The target is a Barstar (barnase inhibitor) domain-containing protein from Candidatus Accumulibacter.

Target sequence: MSLRPLQTLLEDSGQAGIYHLPGSGRATVRRAAEAGGLACFEVNVADTDRMDLVLATLGRGLDFPEWYGNNLDALKDCLTDFSWCEAAGYVLIISHAEALQAADPAAFKALNEVFGAAIAEWRSQDFPLWVFYDLRSDGLATLPTLA

Starting minibinder: SYRERERKIKKKILEILYKGLEKEDKEFVKEVSKNGKLAFFIHKSTKDEDEEIRERAKNVRELMRELAIKILEEEEEQ

In silico complex, binder last:
């Protein structure tokens, strides 16, 4: 897959959102993001089906400051800050969220509502924040697929 | 004035970046592309009130993107 069309799309804050990981894969997304000056984070949450542990894993994987309290309000605050990692935008690749989704669908929904709110706040400032999931078939079936 | 001096500094930074990128030095391009503070500055400058700053920032961004992708594609062919 060519990097140029993906890089151009990732810079577009109007298209930013929560999506299935493109078929070209995480490495291509990372390269396209970095070529455009976006910070790219890959976080694997395979080892837990509990929201509190997912929140802790996100904090470590996104380099959140020590004041991050491992809760949804703190997650929102950190996702809309990123002052420790200034960039032209942000890309989050979240791997293996199936366990949380299956064990606690309400928590998974709340997590993605926080991501959605953060995306909207960054969009209002003309910065893209993208969230990609590598979920297999069910949890994000209605999300668009990037080309 | 205070604002005019700030605009002159921004224009100079963007000029230096563009001239550096034009040399197509792979190490320089990689260093600039990975520098988050520079990426943030370039992005904010594309929204600057001053038209010349906006245009310079867009030119720097486009050249940086083109060169970074070219380097990545060359490395994949190895």
């Amino acid at each position: 897959m060519s990097l140029r069309p993906l890089q151009t799309l990732l810079e577009d804050s109007g298209q930013a959102g929560i999506y299935h990981l493109p078929g070209s894969g995480r490495a291509t997304v990372r390269r396209a993001a970095e070529a455009g000056g976006l910070a790219c984070f890959e976080v694997n949450v395979a080892d837990t089906d509990r929201m509190d542990l997912v929140l802790a894993t996100l904090g470590r994987g996104l380099d959140f400051p020590e004041w991050y309290g491992n809760n949804l309000d703190a997650l929102k605050d950190c996702l809309t800050d990123f002052s420790w990692c200034e960039a032209a935008g942000y890309v989050l690749i979240i791997s293996h969220a199936e366990a949380l989704q299956a064990a606690d669908p309400a928590a998974f929904k709340a997590l993605n509502e926080v991501f959605g709110a953060a995306i909207a706040e960054w969009r209002s400032q003309d910065f893209p924040l993208w969230v990609f999931y590598d979920l297999r078939s069910d949890g994000l079936a209605t999300l668009p697929t990037l080309a | 004035s205070y604002r005019e001096r700030e605009r002159k500094i921004k224009k100079k930074i963007l000029e230096i970046l563009y001239k550096g990128l034009e040399k197509e030095d792979k190490e320089f391009v990689k260093e600039v592309s990975k520098n988050g503070k520079l990426a943030f500055f370039i992005h904010k400058s594309t929204k600057d009130e001053d038209e010349e700053i906006r245009e310079r920032a867009k030119n720097v961004r486009e050249l940086m993107r083109e060169l970074a992708i070219k380097i990545l594609e060359e490395e994949e062919e190895q």

None of these binders has been made or tested, so every structure and every effect on binding is a prediction.

What does the swap R7->N do in the binder's first helix?

Prediction: The modelled interaction is essentially unchanged. Neither side chain keeps steady contact with the target, so losing the charge here probably matters little. The starting design remains the incumbent, the best so far.

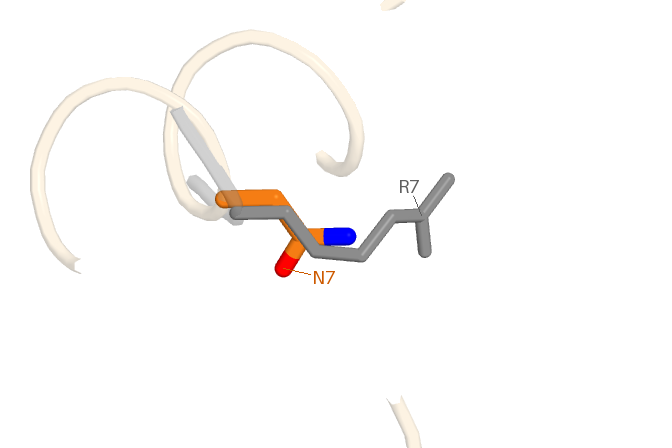
R7->N, with no target residue near enough to draw; close-ups show old side chains in gray, new ones in orange and target residues in blue. In every panel, a dashed line is a polar contact in that particular model; the text follows the consensus of the predictions, so the two can differ.

How does L72->I, in helix 4, compare?

Prediction: The modelled interaction gets stronger, and I72 is kept. Both isomers pack against target L3 and R31. Isoleucine branches closer to the backbone and may suit the space better, but the unchanged partners leave the gain unexplained.

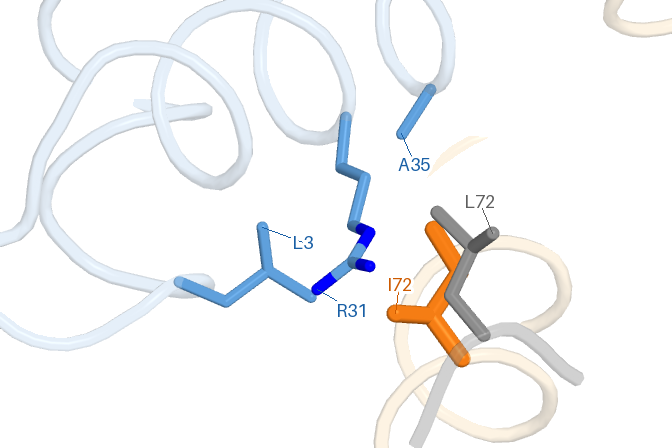
L72->I beside target L3, R31 and A35.

What happens with G36->D in the binder's helix 3?

Prediction: The calculation strongly disfavors it, and the incumbent stays. The glycine just grazes target E86 and A87, while the variant has no reliable bound position. There may be no room for a side chain, and the negative charge of E86 could also repel an aspartate.

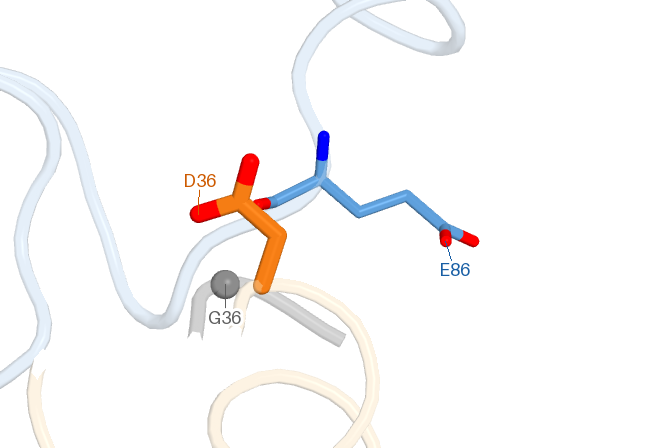
G36->D near target E86, with the variant overlaid on the earlier pose.

And F40->Y, one turn along the same helix?

Prediction: This swap is expected to help greatly and joins the incumbent. Phenylalanine packs against target E86, A87 and F127, and tyrosine retains A87 and F127. Its hydroxyl may suit the polar edge of this patch, although no new hydrogen bond appears to account for the gain.

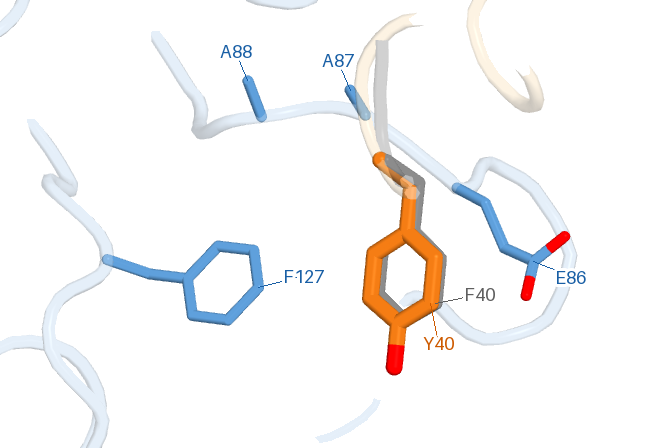
F40->Y with target E86, A87, A88 and F127.

What comes of M64->F/E77->A, both in helix 4?

Prediction: The calculation favors the pair, and both are carried forward. M64 has no lasting contact, whereas F64 rests on target A35. Position 77 stays off the target either way. The ring's new hydrophobic contact is a plausible cause, but this step cannot separate the swaps.

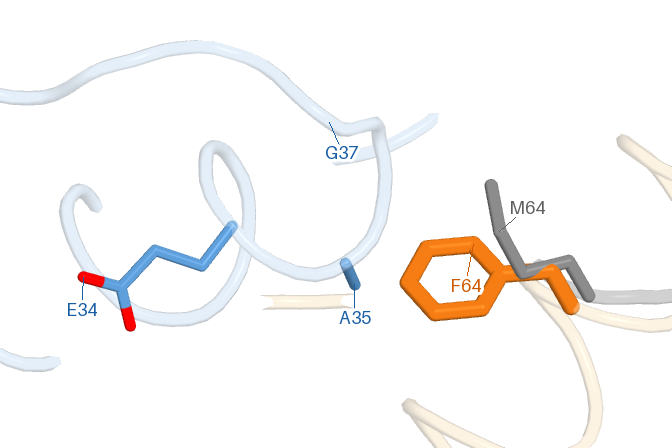
M64->F near target E34, A35 and G37.

What if helix 4 takes the smaller side chain of I72->A?

Prediction: The modelled interaction strengthens, so A72 is adopted. Isoleucine packs against target L3 and R31, which alanine only brushes. Elsewhere, binder K47 gains a salt bridge to target D126, while binder R65 packs against target E11 and trades its hydrogen bond with target Q7 for one involving backbone. Less bulk may let the helices settle more comfortably.

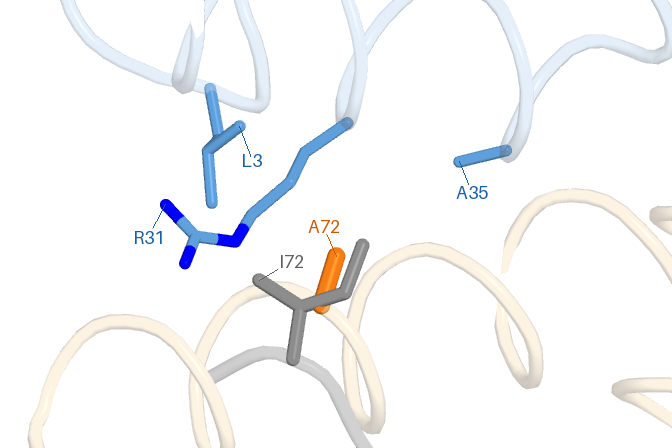
I72->A beside target L3, R31 and A35.

How does helix 4 respond to I69->N/E76->M?

Prediction: The pair is expected to hurt badly and is dropped. In the incumbent, I69 packs against target L3, R4 and Q7. E76 lies against target L3 and R31, with a salt bridge to R31 and a hydrogen bond to target T28. The variant finds no dependable pose. Polar asparagine may be a poor substitute in the packing of I69, though the methionine could contribute too.

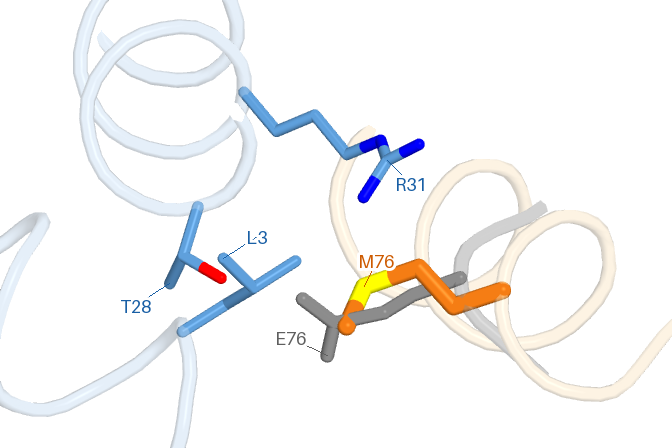
E76->M with target L3, T28 and R31.

What about E73->S/E76->R, near the end of that helix?

Prediction: The modelled interaction becomes much weaker, and the incumbent stands. E73 packs against target L3 and R4 and forms a salt bridge with R4, as E76 does with target R31. After the swaps, the binder cannot be placed with confidence. Removing both acids and adding a positive charge near these arginines probably spoils the charge match.

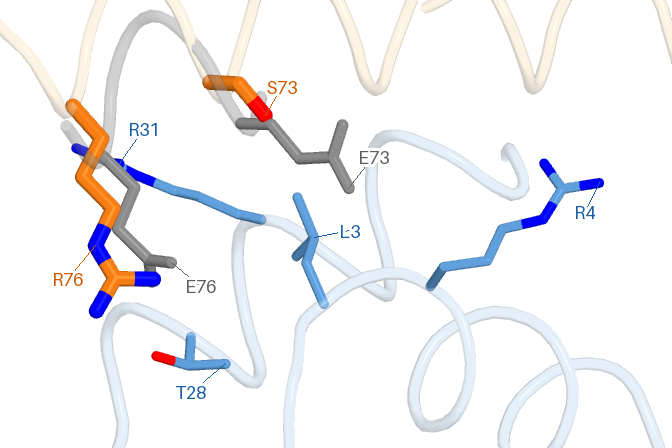
E76->R and E73->S with target L3, R4, T28 and R31.

What is the effect of R7->N/L21->F in helix 1 together with V60->T/R61->E in helix 4?

Prediction: The set is favored by the calculation and becomes the incumbent. None of the old side chains holds on to the target, and of the new ones only E61 reaches it, brushing target A88. Binder F64 shifts from target A35 to G37, and binder R65 packs against target G36 and hydrogen-bonds to its backbone. Binder K44 and E73 lose packing on target F127 and R4, respectively. The benefit may be indirect and cannot be assigned to one swap.

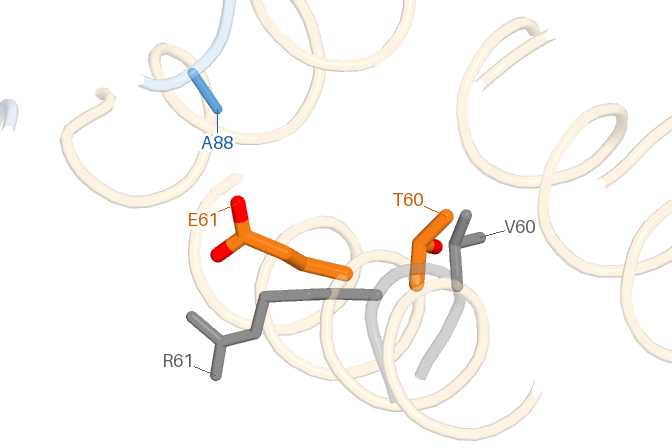
R61->E and V60->T near target A88.

How does the binder fare with G36->A/E76->Q?

Prediction: The modelled interaction weakens sharply, so neither swap is kept. A36 presses against target A87, which glycine only grazes. Q76 still packs against target L3 but lacks the salt bridge to target R31. Crowding by the added methyl would fit the earlier aspartate result, although the swaps are not separated here.

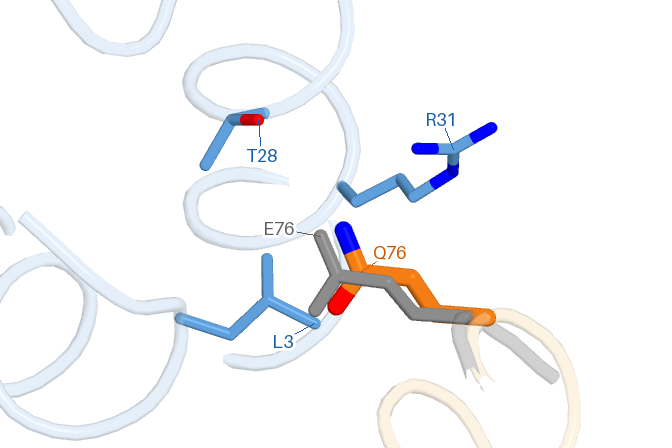
E76->Q beside target L3, T28 and R31.

What does Y40->V do in helix 3?

Prediction: It is expected to hurt greatly, and Y40 stays. Valine touches target E86, A87 and F127, just as tyrosine does in this incumbent. Binder A39 and F64 both lose target G37, however, while binder K44 and E73 regain their packing on target F127 and R4. A short side chain probably fills the site less well than a ring and alters how the binder sits.

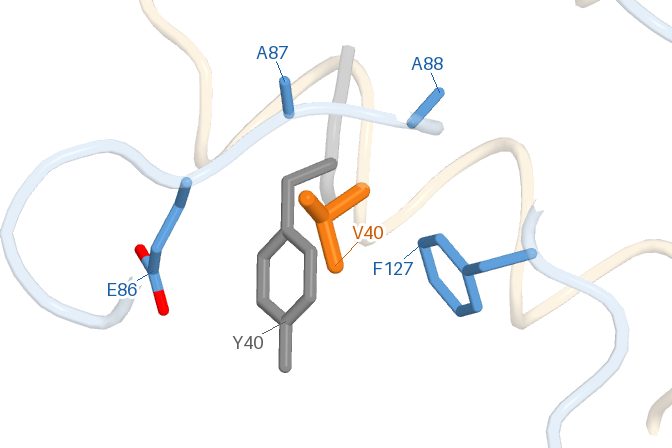
Y40->V with target E86, A87, A88 and F127.

What follows from G36->A/E61->D/F64->W/E76->M, spread over helices 3 and 4?

Prediction: The calculation heavily disfavors the combination, leaving the incumbent in place. No convincing pose emerges to preserve the packing of F64 on target G37, the light touch of E61 on target A88 or the salt bridge from E76 to target R31. Alanine at binder position 36 is again a suspect, but the bulkier tryptophan or the other swaps could share the blame.

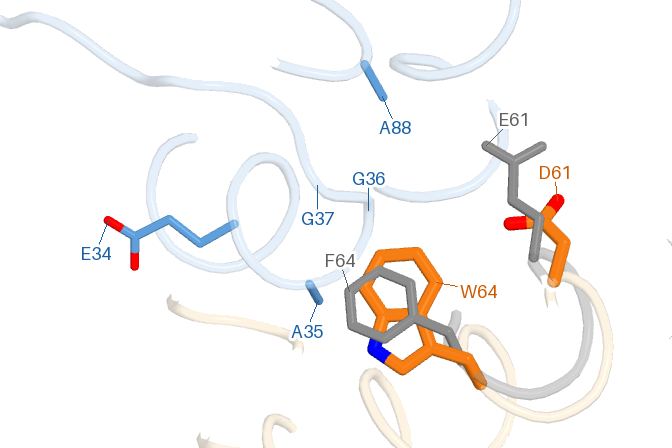
F64->W and E61->D near target E34, A35, G36, G37 and A88.

How does Y40->F/F64->L compare with the incumbent?

Prediction: The modelled interaction gets weaker, and the pair is set aside. F40 keeps the tyrosine's contacts with target E86, A87 and F127, but L64 loses the hold that F64 has on target G37. The earlier preference for tyrosine suggests a cost at position 40, and the shorter reach of leucine may add to it.

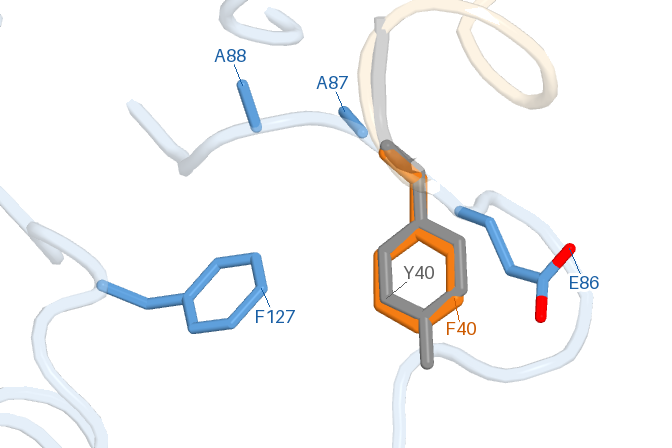
Y40->F with target E86, A87, A88 and F127.

What happens when E76->V is made alone in helix 4?

Prediction: The calculation is about indifferent, and the incumbent keeps E76. Glutamate packs against target L3 and forms a salt bridge with target R31. Valine instead packs against R31, and binder E73 gains packing on target R4. The bridge therefore seems replaceable, so its loss alone is unlikely to explain the earlier setbacks involving position 76.

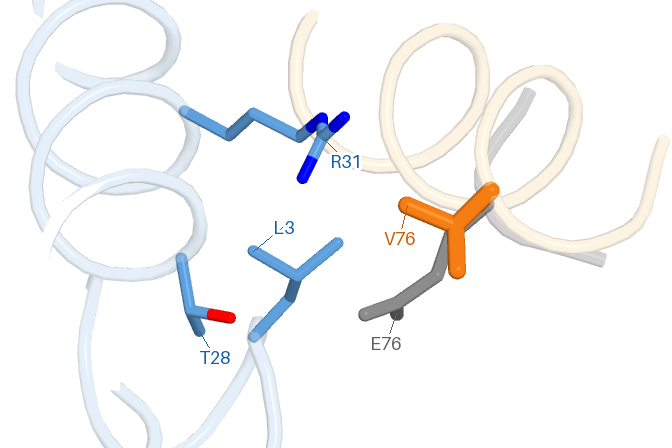
E76->V beside target L3, T28 and R31.

What results from S33->R/G36->H/F64->R/E73->D, across the binder's helices 2 to 4?

Prediction: These swaps are expected to do major harm and are discarded. In the incumbent, S33 hydrogen-bonds to the backbone of target E34, F64 covers target G37, and E73 pairs with target R4. The variant has no trustworthy pose. Histidine may be too large for the glycine's place beside target E86 and A87, though any of the swaps could contribute.

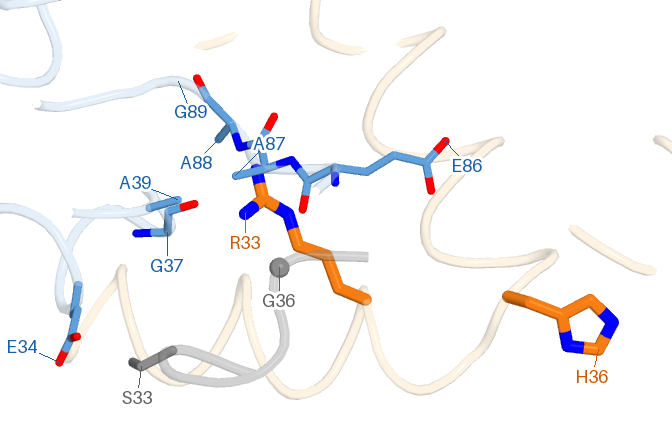
G36->H and S33->R overlaid on the earlier pose, near target E34, G37, E86, A87 and A88.

What does A39->Y do in the binder's helix 3?

Prediction: It is strongly disfavored by the calculation, and alanine is retained. A39 sits against target G37, while the tyrosine variant cannot be reliably positioned. A methyl group resting on a glycine implies a close approach to the target's backbone, probably too close for a ring.

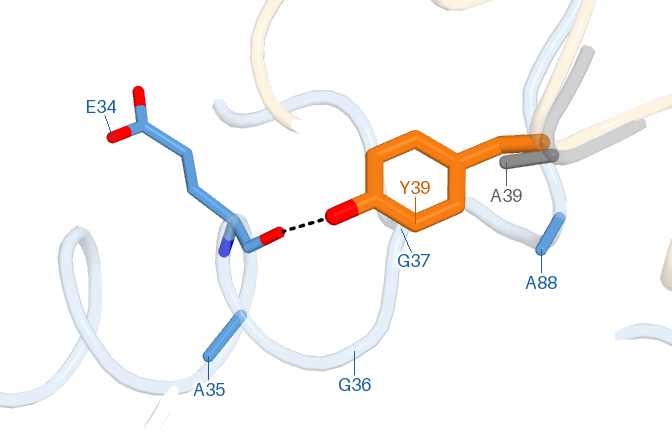
A39->Y near target E34, A35, G36, G37 and A88.

The best design overall is the incumbent, carrying R7->N/L21->F/F40->Y/V60->T/R61->E/M64->F/I72->A/E77->A. It has a confidently modelled interface and is predicted to bind much better than the starting design.

Final sequence: SYRERENKIKKKILEILYKGFEKEDKEFVKEVSKNGKLAYFIHKSTKDEDEEIRERAKNTEELFRELAIKIAEEEEAQ

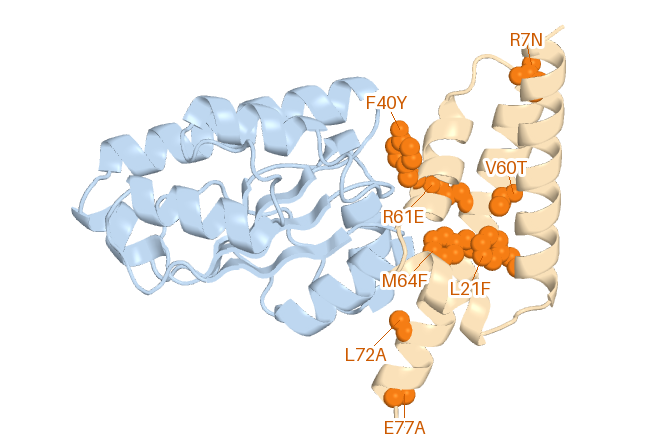
The final complex, with the target in pale blue, the binder in pale orange and side chains that differ from the start as orange spheres.

The predictions favor a binder that meets this target mainly through helices 3 and 4. On helix 3, position 40 wants an aromatic ring against target E86, A87 and F127, with tyrosine ahead of both phenylalanine and valine. Nearby, the calculation favors keeping binder G36 and A39 small, since every variant that enlarges either fares far worse. Binder H43 packs against target A88 and F127, and binder K47 pairs with target D126, though neither is varied here.

On helix 4, the favored arrangement has hydrophobic I69 against target L3, R4, Q7 and A35, F64 over target G37, and a small alanine at position 72. Charges complement the target, with binder R65 meeting target E11 and binder E66 and E73 meeting target R4. Support for I69, F64 and E73 comes only from combined swaps, while position 76 accepts glutamate or valine beside target R31. The predictions advise against bulk at binder positions 36 and 39, losing the ring at 40 and, more tentatively, a polar residue at 69 or a shift toward positive charge facing target R4 and R31.